# Reading a Greasy Helical Patch with a Charged Rim: A Nanobody Against a Rhizobial DUF930 Protein

The target is a DUF930 domain-containing protein from Rhizobiaceae, and the site on it poses a mixed chemical problem. Helices supply an oily surface, with Val12, Leu13, Leu40, Met43 and Ala44 at its heart. Around it lie charged residues of both signs: Lys20, Glu24 and Glu35 on helices, Asp56 and Arg57 on a strand. A binder has to bury grease in the middle without mishandling the charges at the edge.

The binder is a nanobody, a single antibody domain that reaches its target mainly through three loops, CDR1, CDR2 and CDR3. Structures and binding effects alike were computed with a model; nothing here was measured. Residues are numbered sequentially along each chain as shown.

Target sequence: MIRPSRMLSAKVLSDPRSRKARKELALLSPPDQVEQLCGLEAMAQVGMWSETFRPDRIVAYAMADPQTNGNSFLAKGAALHSGRAWYALEFKCDLTEDRKKVVSFEFRVGEAIPREDWAEHNLPDEDTSVAPD

Starting nanobody: QVQLVESGGGLVQAGGSLRLSCAASGYPLILYTVGWFRQAPGKEREGVAAMNGFLGTALYADSVKGRFTISRDKGKNTVYLQMDSLKPEDTATYYCAARGLLSKSDEYDHWGQGTQVTVSS

In silico complex, binder last:
Amino acid sequence: MIRPSRMLSAKVLSDPRSRKARKELALLSPPDQVEQLCGLEAMAQVGMWSETFRPDRIVAYAMADPQTNGNSFLAKGAALHSGRAWYALEFKCDLTEDRKKVVSFEFRVGEAIPREDWAEHNLPDEDTSVAPD
Amino acid sequence: QVQLVESGGGLVQAGGSLRLSCAASGYPLILYTVGWFRQAPGKEREGVAAMNGFLGTALYADSVKGRFTISRDKGKNTVYLQMDSLKPEDTATYYCAARGLLSKSDEYDHWGQGTQVTVSS
Repeated sequence: MIRPSRMLSAKVLSDPRSRKARKELALLSPPDQVEQLCGLEAMAQVGMWSETFRPDRIVAYAMADPQTNGNSFLAKGAALHSGRAWYALEFKCDLTEDRKKVVSFEFRVGEAIPREDWAEHNLPDEDTSVAPD
Repeated sequence: QVQLVESGGGLVQAGGSLRLSCAASGYPLILYTVGWFRQAPGKEREGVAAMNGFLGTALYADSVKGRFTISRDKGKNTVYLQMDSLKPEDTATYYCAARGLLSKSDEYDHWGQGTQVTVSS
């Protein structure tokens, strides 16, 4: 598990031009706030950590249901989409009591998920029709 | 309610340029993937470009790579498609569409009405 020292999603969301995004997130139910913020942090952390991954989607429940306990979120069976493939992803995420910020994060990017397994996990095929460079 | 409105289409000569805009209302695009799609008469709709609204990263179809550029203005909640070196085969109705970055659905579920692009030789 990689444990970054700097949280990334708060900086993007604190931008004055992200005010509408902050308002929309605040209208979500508490479980949805936790899932959404943690997923955004995961996407940003993978993007910062790797020069080769260009994440464009995360499915927190792809291979197993995530576990939510208060303001802590554990996704042991997540998947991330980068390029033309899906990769196994595990992440753990803790939020502030008001659910506005991620305070700790750790993750691991696993192996590419075999294409023949994508349908079982409800992962979209390359029919999203936009090829990476 | 969420609405996407495309603009900037028109008639242009081959080799020319156009810039399409996708203005979103009720949508904080930073939480969404925005895609540009196109459909020519008698053909299936195809994806052209997409942008991760949170990271600002972009993807392109091979047929437009190096000619088209997707960008955004977070303050205006607008995504752009700059189309350079246009070819007659780029003639189509262009649509923008959005999907939540963490949506449980794999489909784009918000679509604009489209804007026509015609490239003459």

In the starting model, CDR1 placed Pro28, Ile30 and Leu31 along the target's Lys20–Leu25 stretch. CDR2 set Phe54 among Ser9, Val12, Leu13 and Leu40, with Leu55 beside Met43 and Ala44. CDR3 laid Leu101 on Met43 and Leu102 on Gln36, Gly39, Leu40 and Ile58. Each variant below was built on the incumbent, the best design up to that moment.

## 1. Leu55→Lys / Ser105→Asn

This variant put Lys at position 55 in CDR2 and Asn at position 105 in CDR3. Its engagement with the target likely fades, and by a wide margin, so the starting design stayed the incumbent. Leu55 had rested on the target's Met43 and Ala44, while the backbone of Ser105 hydrogen-bonded to Arg57. The model found no reliable placement for either new residue. A charged Lys is probably a poor match for the oily Met43 and Ala44, though the pair of swaps cannot be pulled apart.

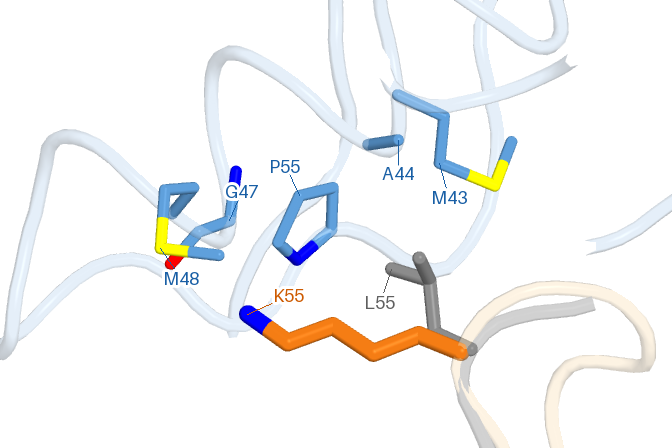
Close-up of Leu55→Lys laid onto the earlier design's pose, with the old side chain in gray, the new one in orange and target residues Met43, Ala44, Gly47, Met48 and Pro55 in blue. In every panel, a dashed line is a polar contact in that particular model; the text counts only contacts that most of the models share.

## 2. Leu31→His / Phe54→Leu

Here His replaced Leu31 in CDR1 and Leu replaced Phe54 in CDR2. The double substitution is predicted to reduce affinity for the target severely, and it was not kept. In the incumbent, Leu31 touched Ala21, Glu24 and Leu25, while Phe54 covered Ser9, Val12, Leu13 and Leu40. Neither replacement settled into a trustworthy position. Both swaps gave up something nonpolar, either in character or in size, which may have weakened the oily contact; which one mattered more is unknown.

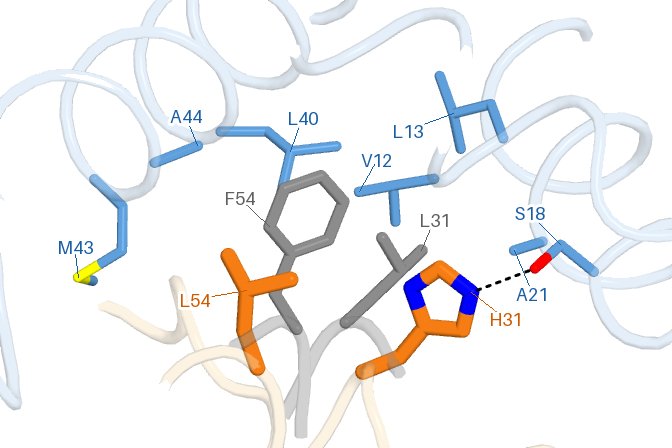
Close-up of Phe54→Leu and Leu31→His, with target residues Val12, Leu13, Ser18, Ala21, Leu40, Met43 and Ala44.

## 3. Phe54→Leu / Leu59→Trp

The Leu at position 54 returned, now joined by Trp at position 59, also in CDR2. In comparison to the running best, this binder shows a predicted loss of affinity for the target, plain but not drastic, and the incumbent held. Leu54 still reached Val12 and Leu40 and added Met43 and Ala44, but it gave up Ser9 and Leu13. Trp59 exchanged Pro132 for Val130. Contacts from Pro28, Ile30 and Leu31 to the first target helices also thinned. The smaller Leu may simply cover less of the patch than Phe, although Trp59 could share the blame.

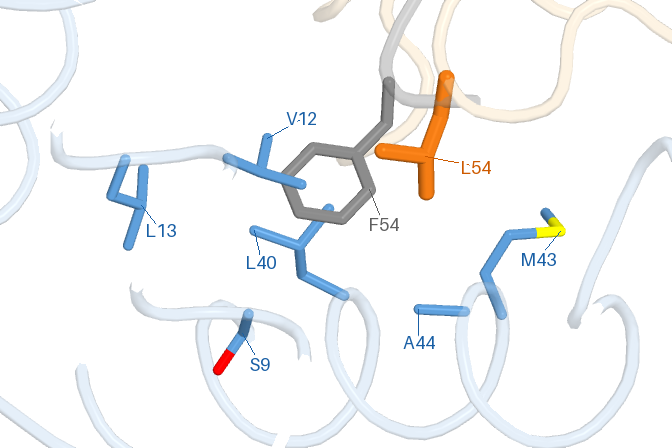
Close-up of Phe54→Leu, with target residues Ser9, Val12, Leu13, Leu40, Met43 and Ala44.

## 4. Leu102→Pro

A single swap placed Pro at position 102, in the middle of CDR3. Computed for Leu102→Pro: much weaker binding to the target, so it was dropped. Leu102 had lain against Gln36, Gly39, Leu40 and Ile58, and the model could not place Pro102 with any confidence. The likely culprit is Pro's rigid ring, which restricts the backbone of a loop that has to fit closely here.

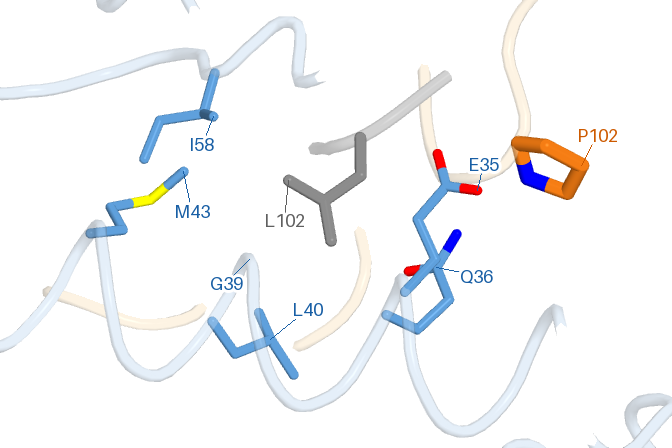
Close-up of Leu102→Pro laid onto the earlier design's pose, with target residues Glu35, Gln36, Gly39, Leu40, Met43 and Ile58.

## 5. Phe54→Leu / Leu101→Asp

This time Leu at position 54 came with Asp at position 101 in CDR3. The pair probably impairs binding badly, and the incumbent was again retained. Leu101 had packed against the target's Met43, and Phe54 against its usual group of Ser9, Val12, Leu13 and Leu40. Neither substitute had a dependable pose. Setting a negative charge beside Met43 likely costs more than it returns, but the altered position 54 prevents a clean verdict.

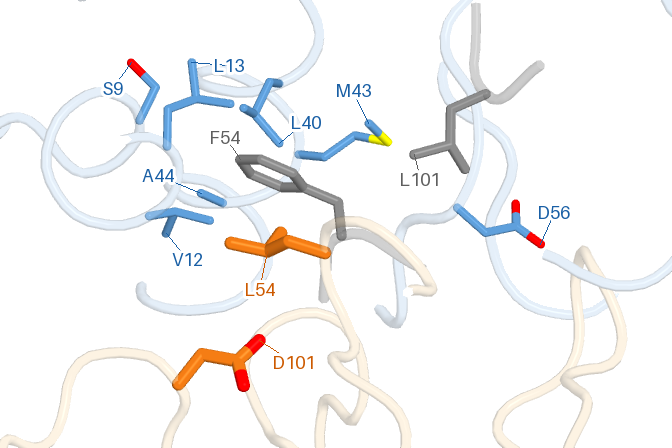
Close-up of Phe54→Leu and Leu101→Asp, with target residues Ser9, Val12, Leu13, Leu40, Met43, Ala44 and Asp56.

## 6. Lys104→Arg / Asp106→Gly

Two CDR3 swaps came together: Arg for Lys104 and Gly for Asp106. Against the running best, they are predicted to leave the binder a better binder, and this variant became the new incumbent. Arg104 kept the positive charge and the contact with Tyr61. At position 106, Asp's packing on Pro124 gave way to a hydrogen bond from Gly's backbone to Arg57. That new bond may have helped, but nothing here separates its contribution from that of Arg104.

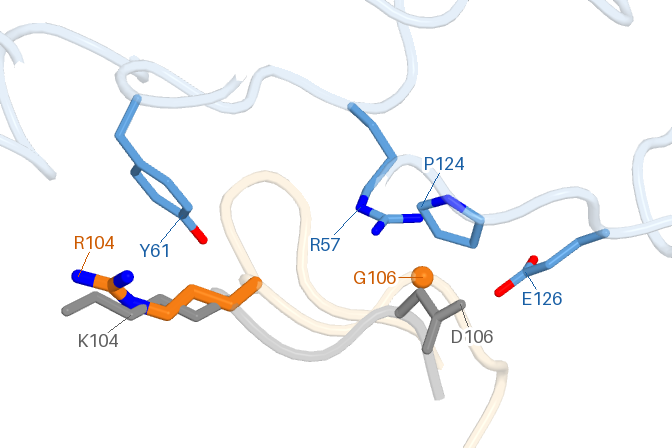
Close-up of Lys104→Arg and Asp106→Gly, with target residues Arg57, Tyr61, Pro124 and Glu126.

## 7. Leu102→His

Position 102 was revisited, with His in place of Leu. The variant's engagement with the target likely fades sharply, and the swap was not carried forward. Leu102 was covering Gln36, Gly39 and Leu40 in the incumbent; His102 had no pose worth trusting. With no reliable contacts to read, the model's structures do not explain why His fared so poorly.

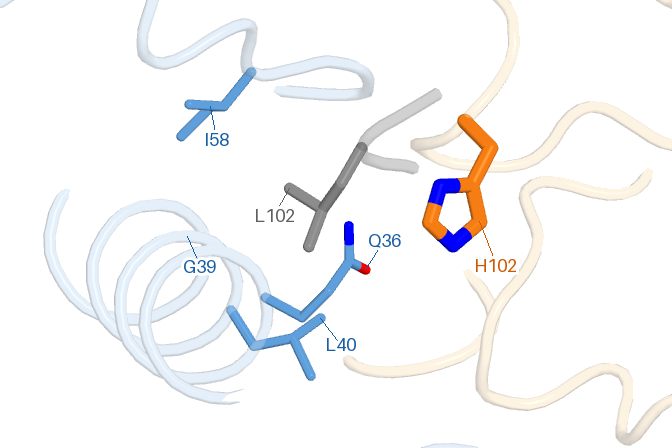
Close-up of Leu102→His laid onto the earlier design's pose, with target residues Gln36, Gly39, Leu40 and Ile58.

## 8. Leu102→Gln / Gly106→Ser

Gln took position 102 while Ser replaced the recently introduced Gly106. The double substitution is predicted to be neutral with respect to affinity for the target, so the incumbent was left as it was. Gln102 lost the contact with Leu40 but stayed on Gln36 and Gly39, and it formed hydrogen bonds to Gln36, including one to that residue's backbone. Ser106 touched Pro124 but gave up the backbone bond to Arg57. Gln's polar side chain may have repaid the lost grease by bonding to a polar neighbor.

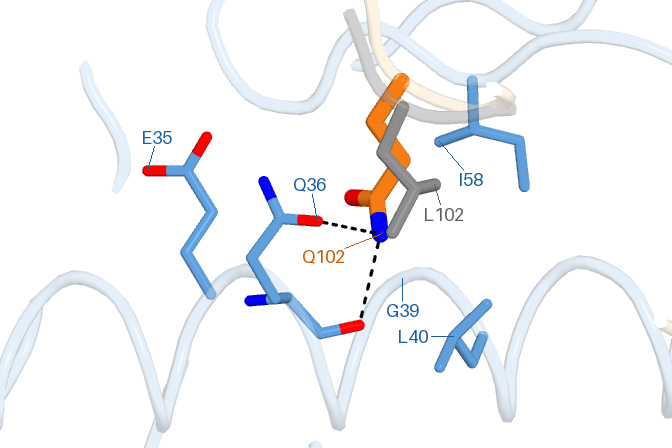
Close-up of Leu102→Gln, with target residues Glu35, Gln36, Gly39, Leu40 and Ile58.

## 9. Leu102→Gly / Gly106→Asn

The next variant removed the side chain at position 102 with Gly and placed Asn at 106. In comparison to the running best, it shows a plain predicted loss of affinity for the target, and it was set aside. Gly102 only grazed Gln36 and Ile58. Asn106 hydrogen-bonded to Arg57 and packed on Pro124, and Tyr27 gained contact with Glu24, yet Leu101 lost its backbone-to-backbone bond with Ile58. The missing bulk at 102 is the likeliest cost, with the caveat that two positions changed.

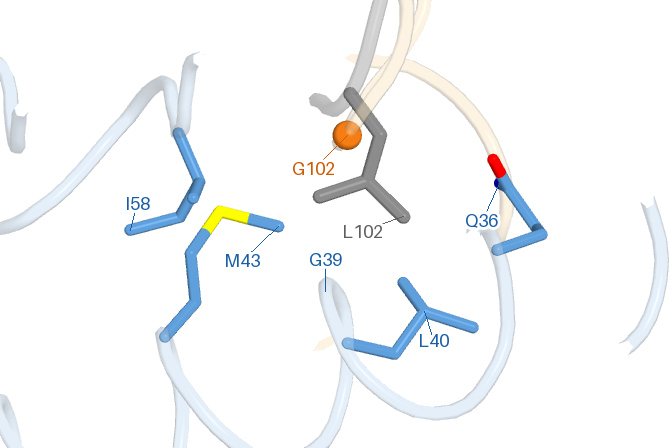
Close-up of Leu102→Gly, with target residues Gln36, Gly39, Leu40, Met43 and Ile58.

## 10. Leu101→Ser / Arg104→Leu

Both swaps fell in CDR3: Ser for Leu101 and Leu for Arg104. Computed for the pair: far weaker binding to the target, leaving the incumbent in place. Leu101 had combined packing on Met43 with a backbone-to-backbone hydrogen bond to Ile58, while Arg104 lay against Tyr61. The model gave no credible position for either replacement. Ser is smaller and more polar than Leu, so it probably offers Met43 less, but the loss of Arg104's charge came at the same time.

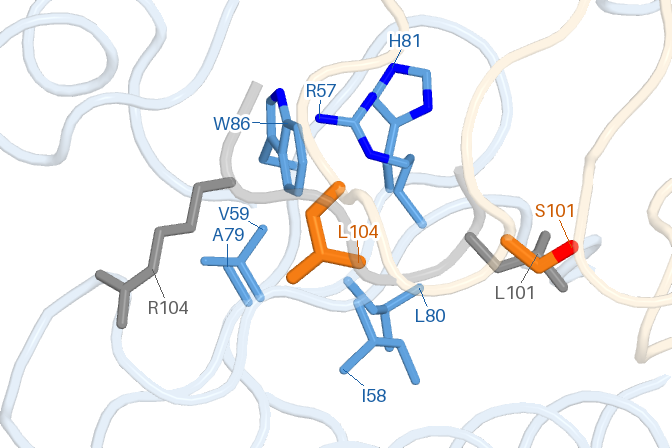
Close-up of Arg104→Leu and Leu101→Ser laid onto the earlier design's pose, with target residues Arg57, Ile58, Val59, Ala79, Leu80, His81 and Trp86.

## 11. Pro28→Gln / Leu31→Ile

Attention moved to CDR1, where Gln replaced Pro28 and Ile replaced Leu31. Together they probably impair binding severely, and neither was adopted. Pro28 had sat against Lys20, Ala21 and Glu24, with Leu31 on Ala21. Neither new residue could be placed reliably. Leu and Ile are equally oily and equal in size, so the scale of the drop is not something the contacts explain.

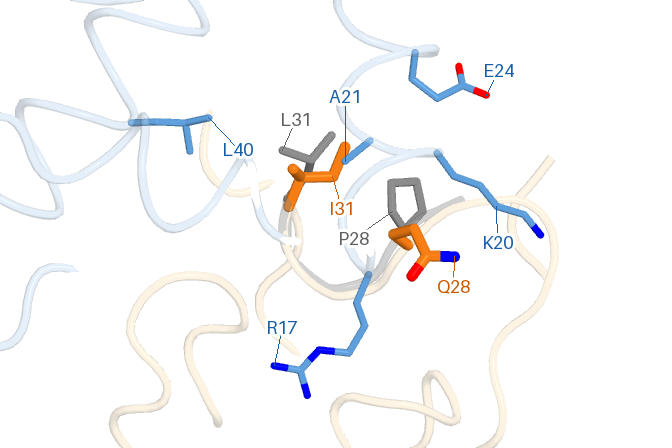
Close-up of Pro28→Gln and Leu31→Ile, with target residues Arg17, Lys20, Ala21, Glu24 and Leu40.

## 12. Tyr27→Ala / Leu55→Phe

Ala went in at position 27, at the edge of CDR1, and Phe at position 55 in CDR2. Against the running best, the two are predicted to leave the binder a much poorer binder, so the incumbent survived. Tyr27 had made only marginal contact with Glu24, whereas Leu55 was seated on Met43 and Ala44. Neither substitute adopted a clear pose. Phe is oily but larger than Leu, and that extra size may not fit here; the loss of Tyr27 remains a possible contributor.

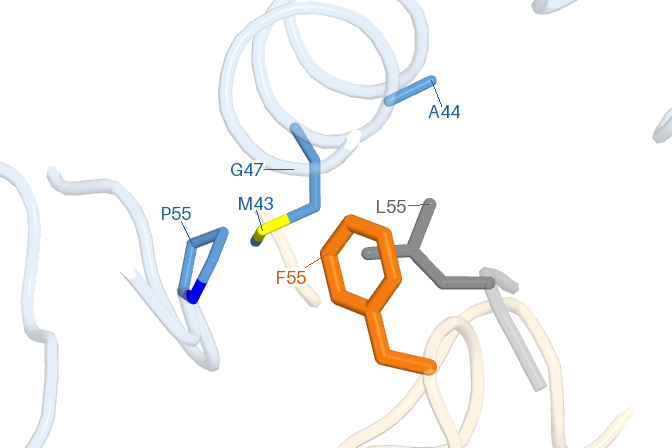
Close-up of Leu55→Phe, with target residues Met43, Ala44, Gly47 and Pro55.

## 13. Arg104→Asp / Glu107→Asp

Two Asp residues entered CDR3, at positions 104 and 107. The variant's engagement with the target likely fades by a large margin, and it was rejected. Arg104 had been packing on Tyr61; Glu107 had no lasting contact with the target. The model could not settle either Asp. At 104 the swap shortened the side chain and reversed its charge, a plausible source of the trouble, since Glu107 had little to lose.

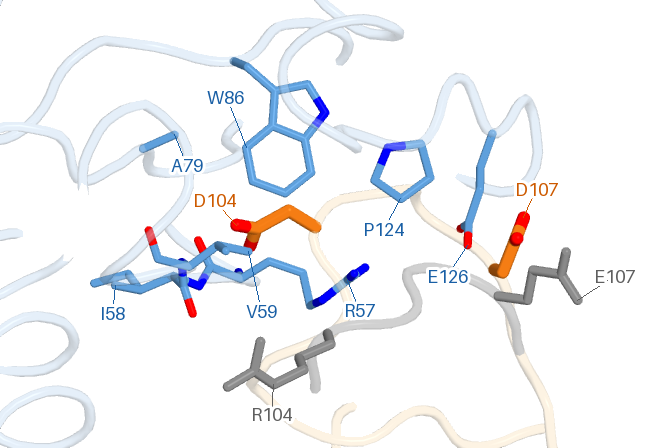
Close-up of Arg104→Asp and Glu107→Asp laid onto the earlier design's pose, with target residues Arg57, Ile58, Val59, Ala79, Trp86, Pro124 and Glu126.

## 14. Tyr27→Phe / Gly100→Arg

Phe replaced Tyr27, and Arg replaced Gly100 in CDR3. The double substitution is predicted to enhance affinity for the target, and it became the new incumbent. Gly100 had merely brushed Arg57, but Arg100 formed a salt bridge with Glu24. Leu31 gained Glu24 and Leu25, and Leu102 gained Met43. In exchange, Arg99 lost a salt bridge with Asp56 and Leu101 its backbone bond with Ile58. Phe27 made no steady contact, so the new pairing of opposite charges is the more visible explanation, though not an isolated one.

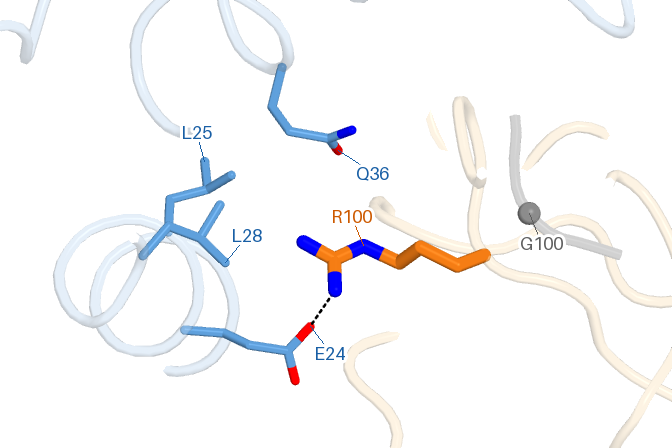
Close-up of Gly100→Arg, with target residues Glu24, Leu25, Leu28 and Gln36.

## 15. Phe54→Met / Arg104→Ser

Met was placed at position 54 in CDR2 and Ser at 104 in CDR3. In comparison to the running best, this binder shows a large predicted loss of affinity for the target, and the incumbent was kept. Met54 held Leu40 and picked up Ala44, but lost Ser9, Val12 and Leu13. In the incumbent, Arg104 had a salt bridge with Glu35 and a backbone hydrogen bond to Tyr61; Ser104 kept only the packing on Tyr61. An uncharged Ser cannot replace that salt bridge, so both positions plausibly contributed.

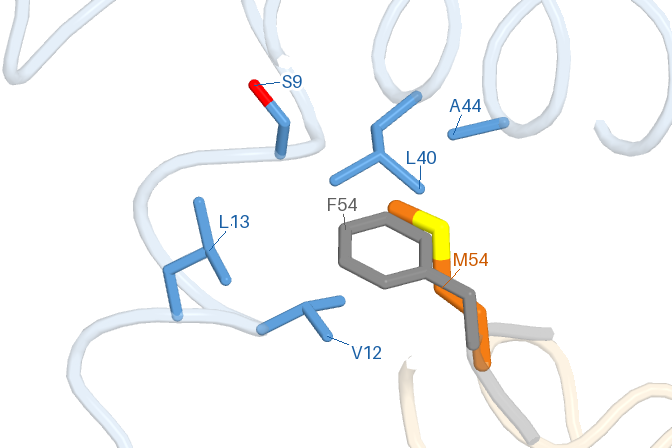
Close-up of Phe54→Met, with target residues Ser9, Val12, Leu13, Leu40 and Ala44.

## 16. Arg99→Ile

A lone swap put Ile in place of Arg99, at the start of the CDR3 contact region. Computed for Arg99→Ile: far tighter binding to the target, making this the new incumbent. Arg99 had packed on the target's Arg57, a like charge close by, while forming a salt bridge with Asp127. Ile99 barely met Arg57. Elsewhere, Thr33 gained packing on Asp56 and a side-chain hydrogen bond to its backbone, and Leu31 reached Leu40. Relief from the clash of two positive charges probably outweighed the lost salt bridge.

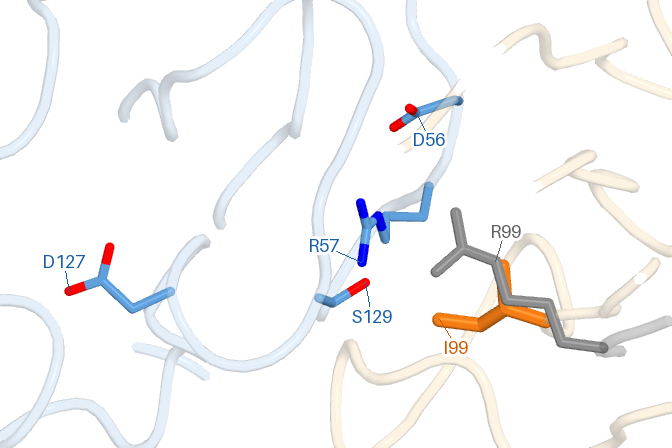
Close-up of Arg99→Ile, with target residues Asp56, Arg57, Asp127 and Ser129.

## 17. Leu102→Gly / Gly106→Val

Gly came back at position 102, this time paired with Val at 106. The combination probably impairs binding greatly, and it was discarded. Gly102 preserved the backbone hydrogen bond to Gln36 but lost all of Leu102's packing on Gln36, Gly39, Leu40 and Ile58. Val106 kept the backbone bond to Arg57 and added contacts with Val59 and Pro124. Leu31 and Leu101 both let go of Leu40, and Thr33 no longer packed on Asp56. The absent side chain at 102 is again the likely weak point, since position 106 lost no contact.

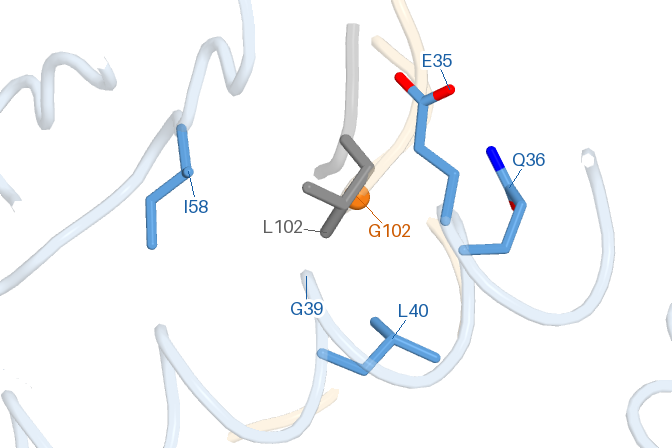
Close-up of Leu102→Gly, with target residues Glu35, Gln36, Gly39, Leu40 and Ile58.

## 18. Ile99→Gly

The last variant replaced Ile99 with Gly, stripping the side chain from that position. Against the running best, it is predicted to leave the binder unchanged in strength, so Ile99 stayed. Ile99 had barely touched Arg57, and Gly99 made no lasting contact at all; Leu101 also lost its packing on Leu40. Ile's side chain seems to have contributed little, which fits the idea that the earlier benefit came from removing Arg's charge.

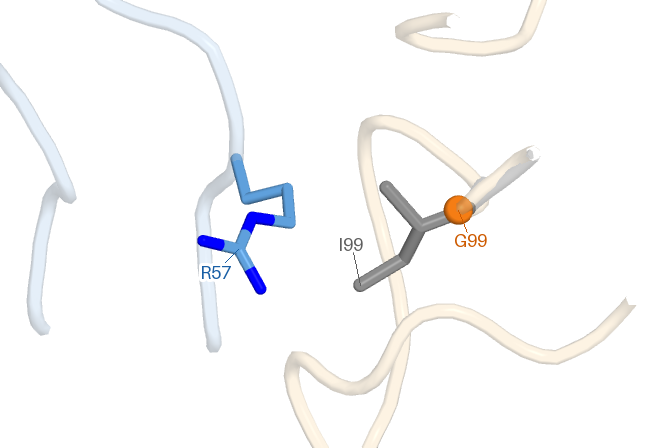
Close-up of Ile99→Gly, with target residue Arg57.

## The design that came out on top

The best design was the Arg99→Ile variant, which also carried Tyr27→Phe, Gly100→Arg, Lys104→Arg and Asp106→Gly. It is predicted to bind far better than the starting nanobody, through a confidently modelled interface.

Final nanobody: QVQLVESGGGLVQAGGSLRLSCAASGFPLILYTVGWFRQAPGKEREGVAAMNGFLGTALYADSVKGRFTISRDKGKNTVYLQMDSLKPEDTATYYCAAIRLLSRSGEYDHWGQGTQVTVSS

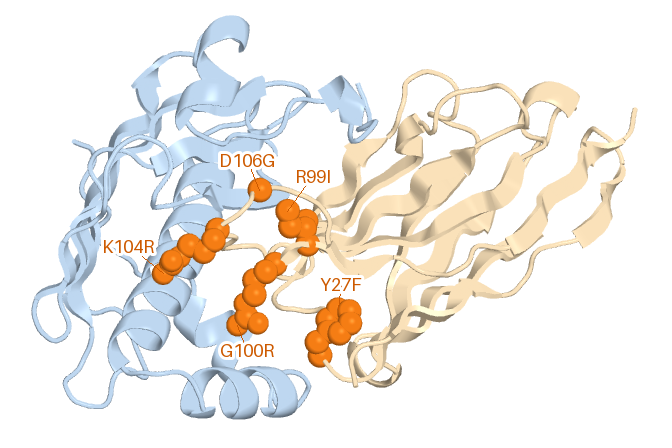
The whole final complex, with the target in pale blue, the binder in pale orange and the side chains that differ from the start shown as orange spheres.

## What this target wants from a binder

The predictions favor an oily core held by CDR2 and CDR3. Position 54 appears to want the broad aromatic face of Phe against Ser9, Val12, Leu13 and Leu40: every variant with Leu or Met there fell behind, though always alongside a second swap. Position 55 seems to suit Leu on Met43 and Ala44, with charged Lys and bulkier Phe both in losing pairs. Leu101 looks worth keeping against Met43, since Asp and Ser appeared only in much weaker variants.

Position 102 needs a side chain that can cover Gln36 and Gly39. Leu did this well, and Gln held even in a paired swap. Pro and His failed on their own, and Gly lost ground in both of its pairings. In CDR1, Pro28 and Leu31 are best left alone on present evidence, although they were never tested separately.

Around the rim, the predictions favor matching each charge to its opposite. Arg100 can meet Glu24, and Arg104 can meet Glu35 while lying on Tyr61; Leu, Asp and Ser at 104 all featured in much weaker pairs. Near the target's Arg57, a positive side chain at position 99 is best avoided, while Ile and Gly there were predicted to be equivalent. Position 106 is more forgiving: Gly offers a backbone hydrogen bond to Arg57, and Ser was tolerated in a neutral pair. The broad lesson is to keep the center oily and well filled, and to spend charge only where the target offers its opposite.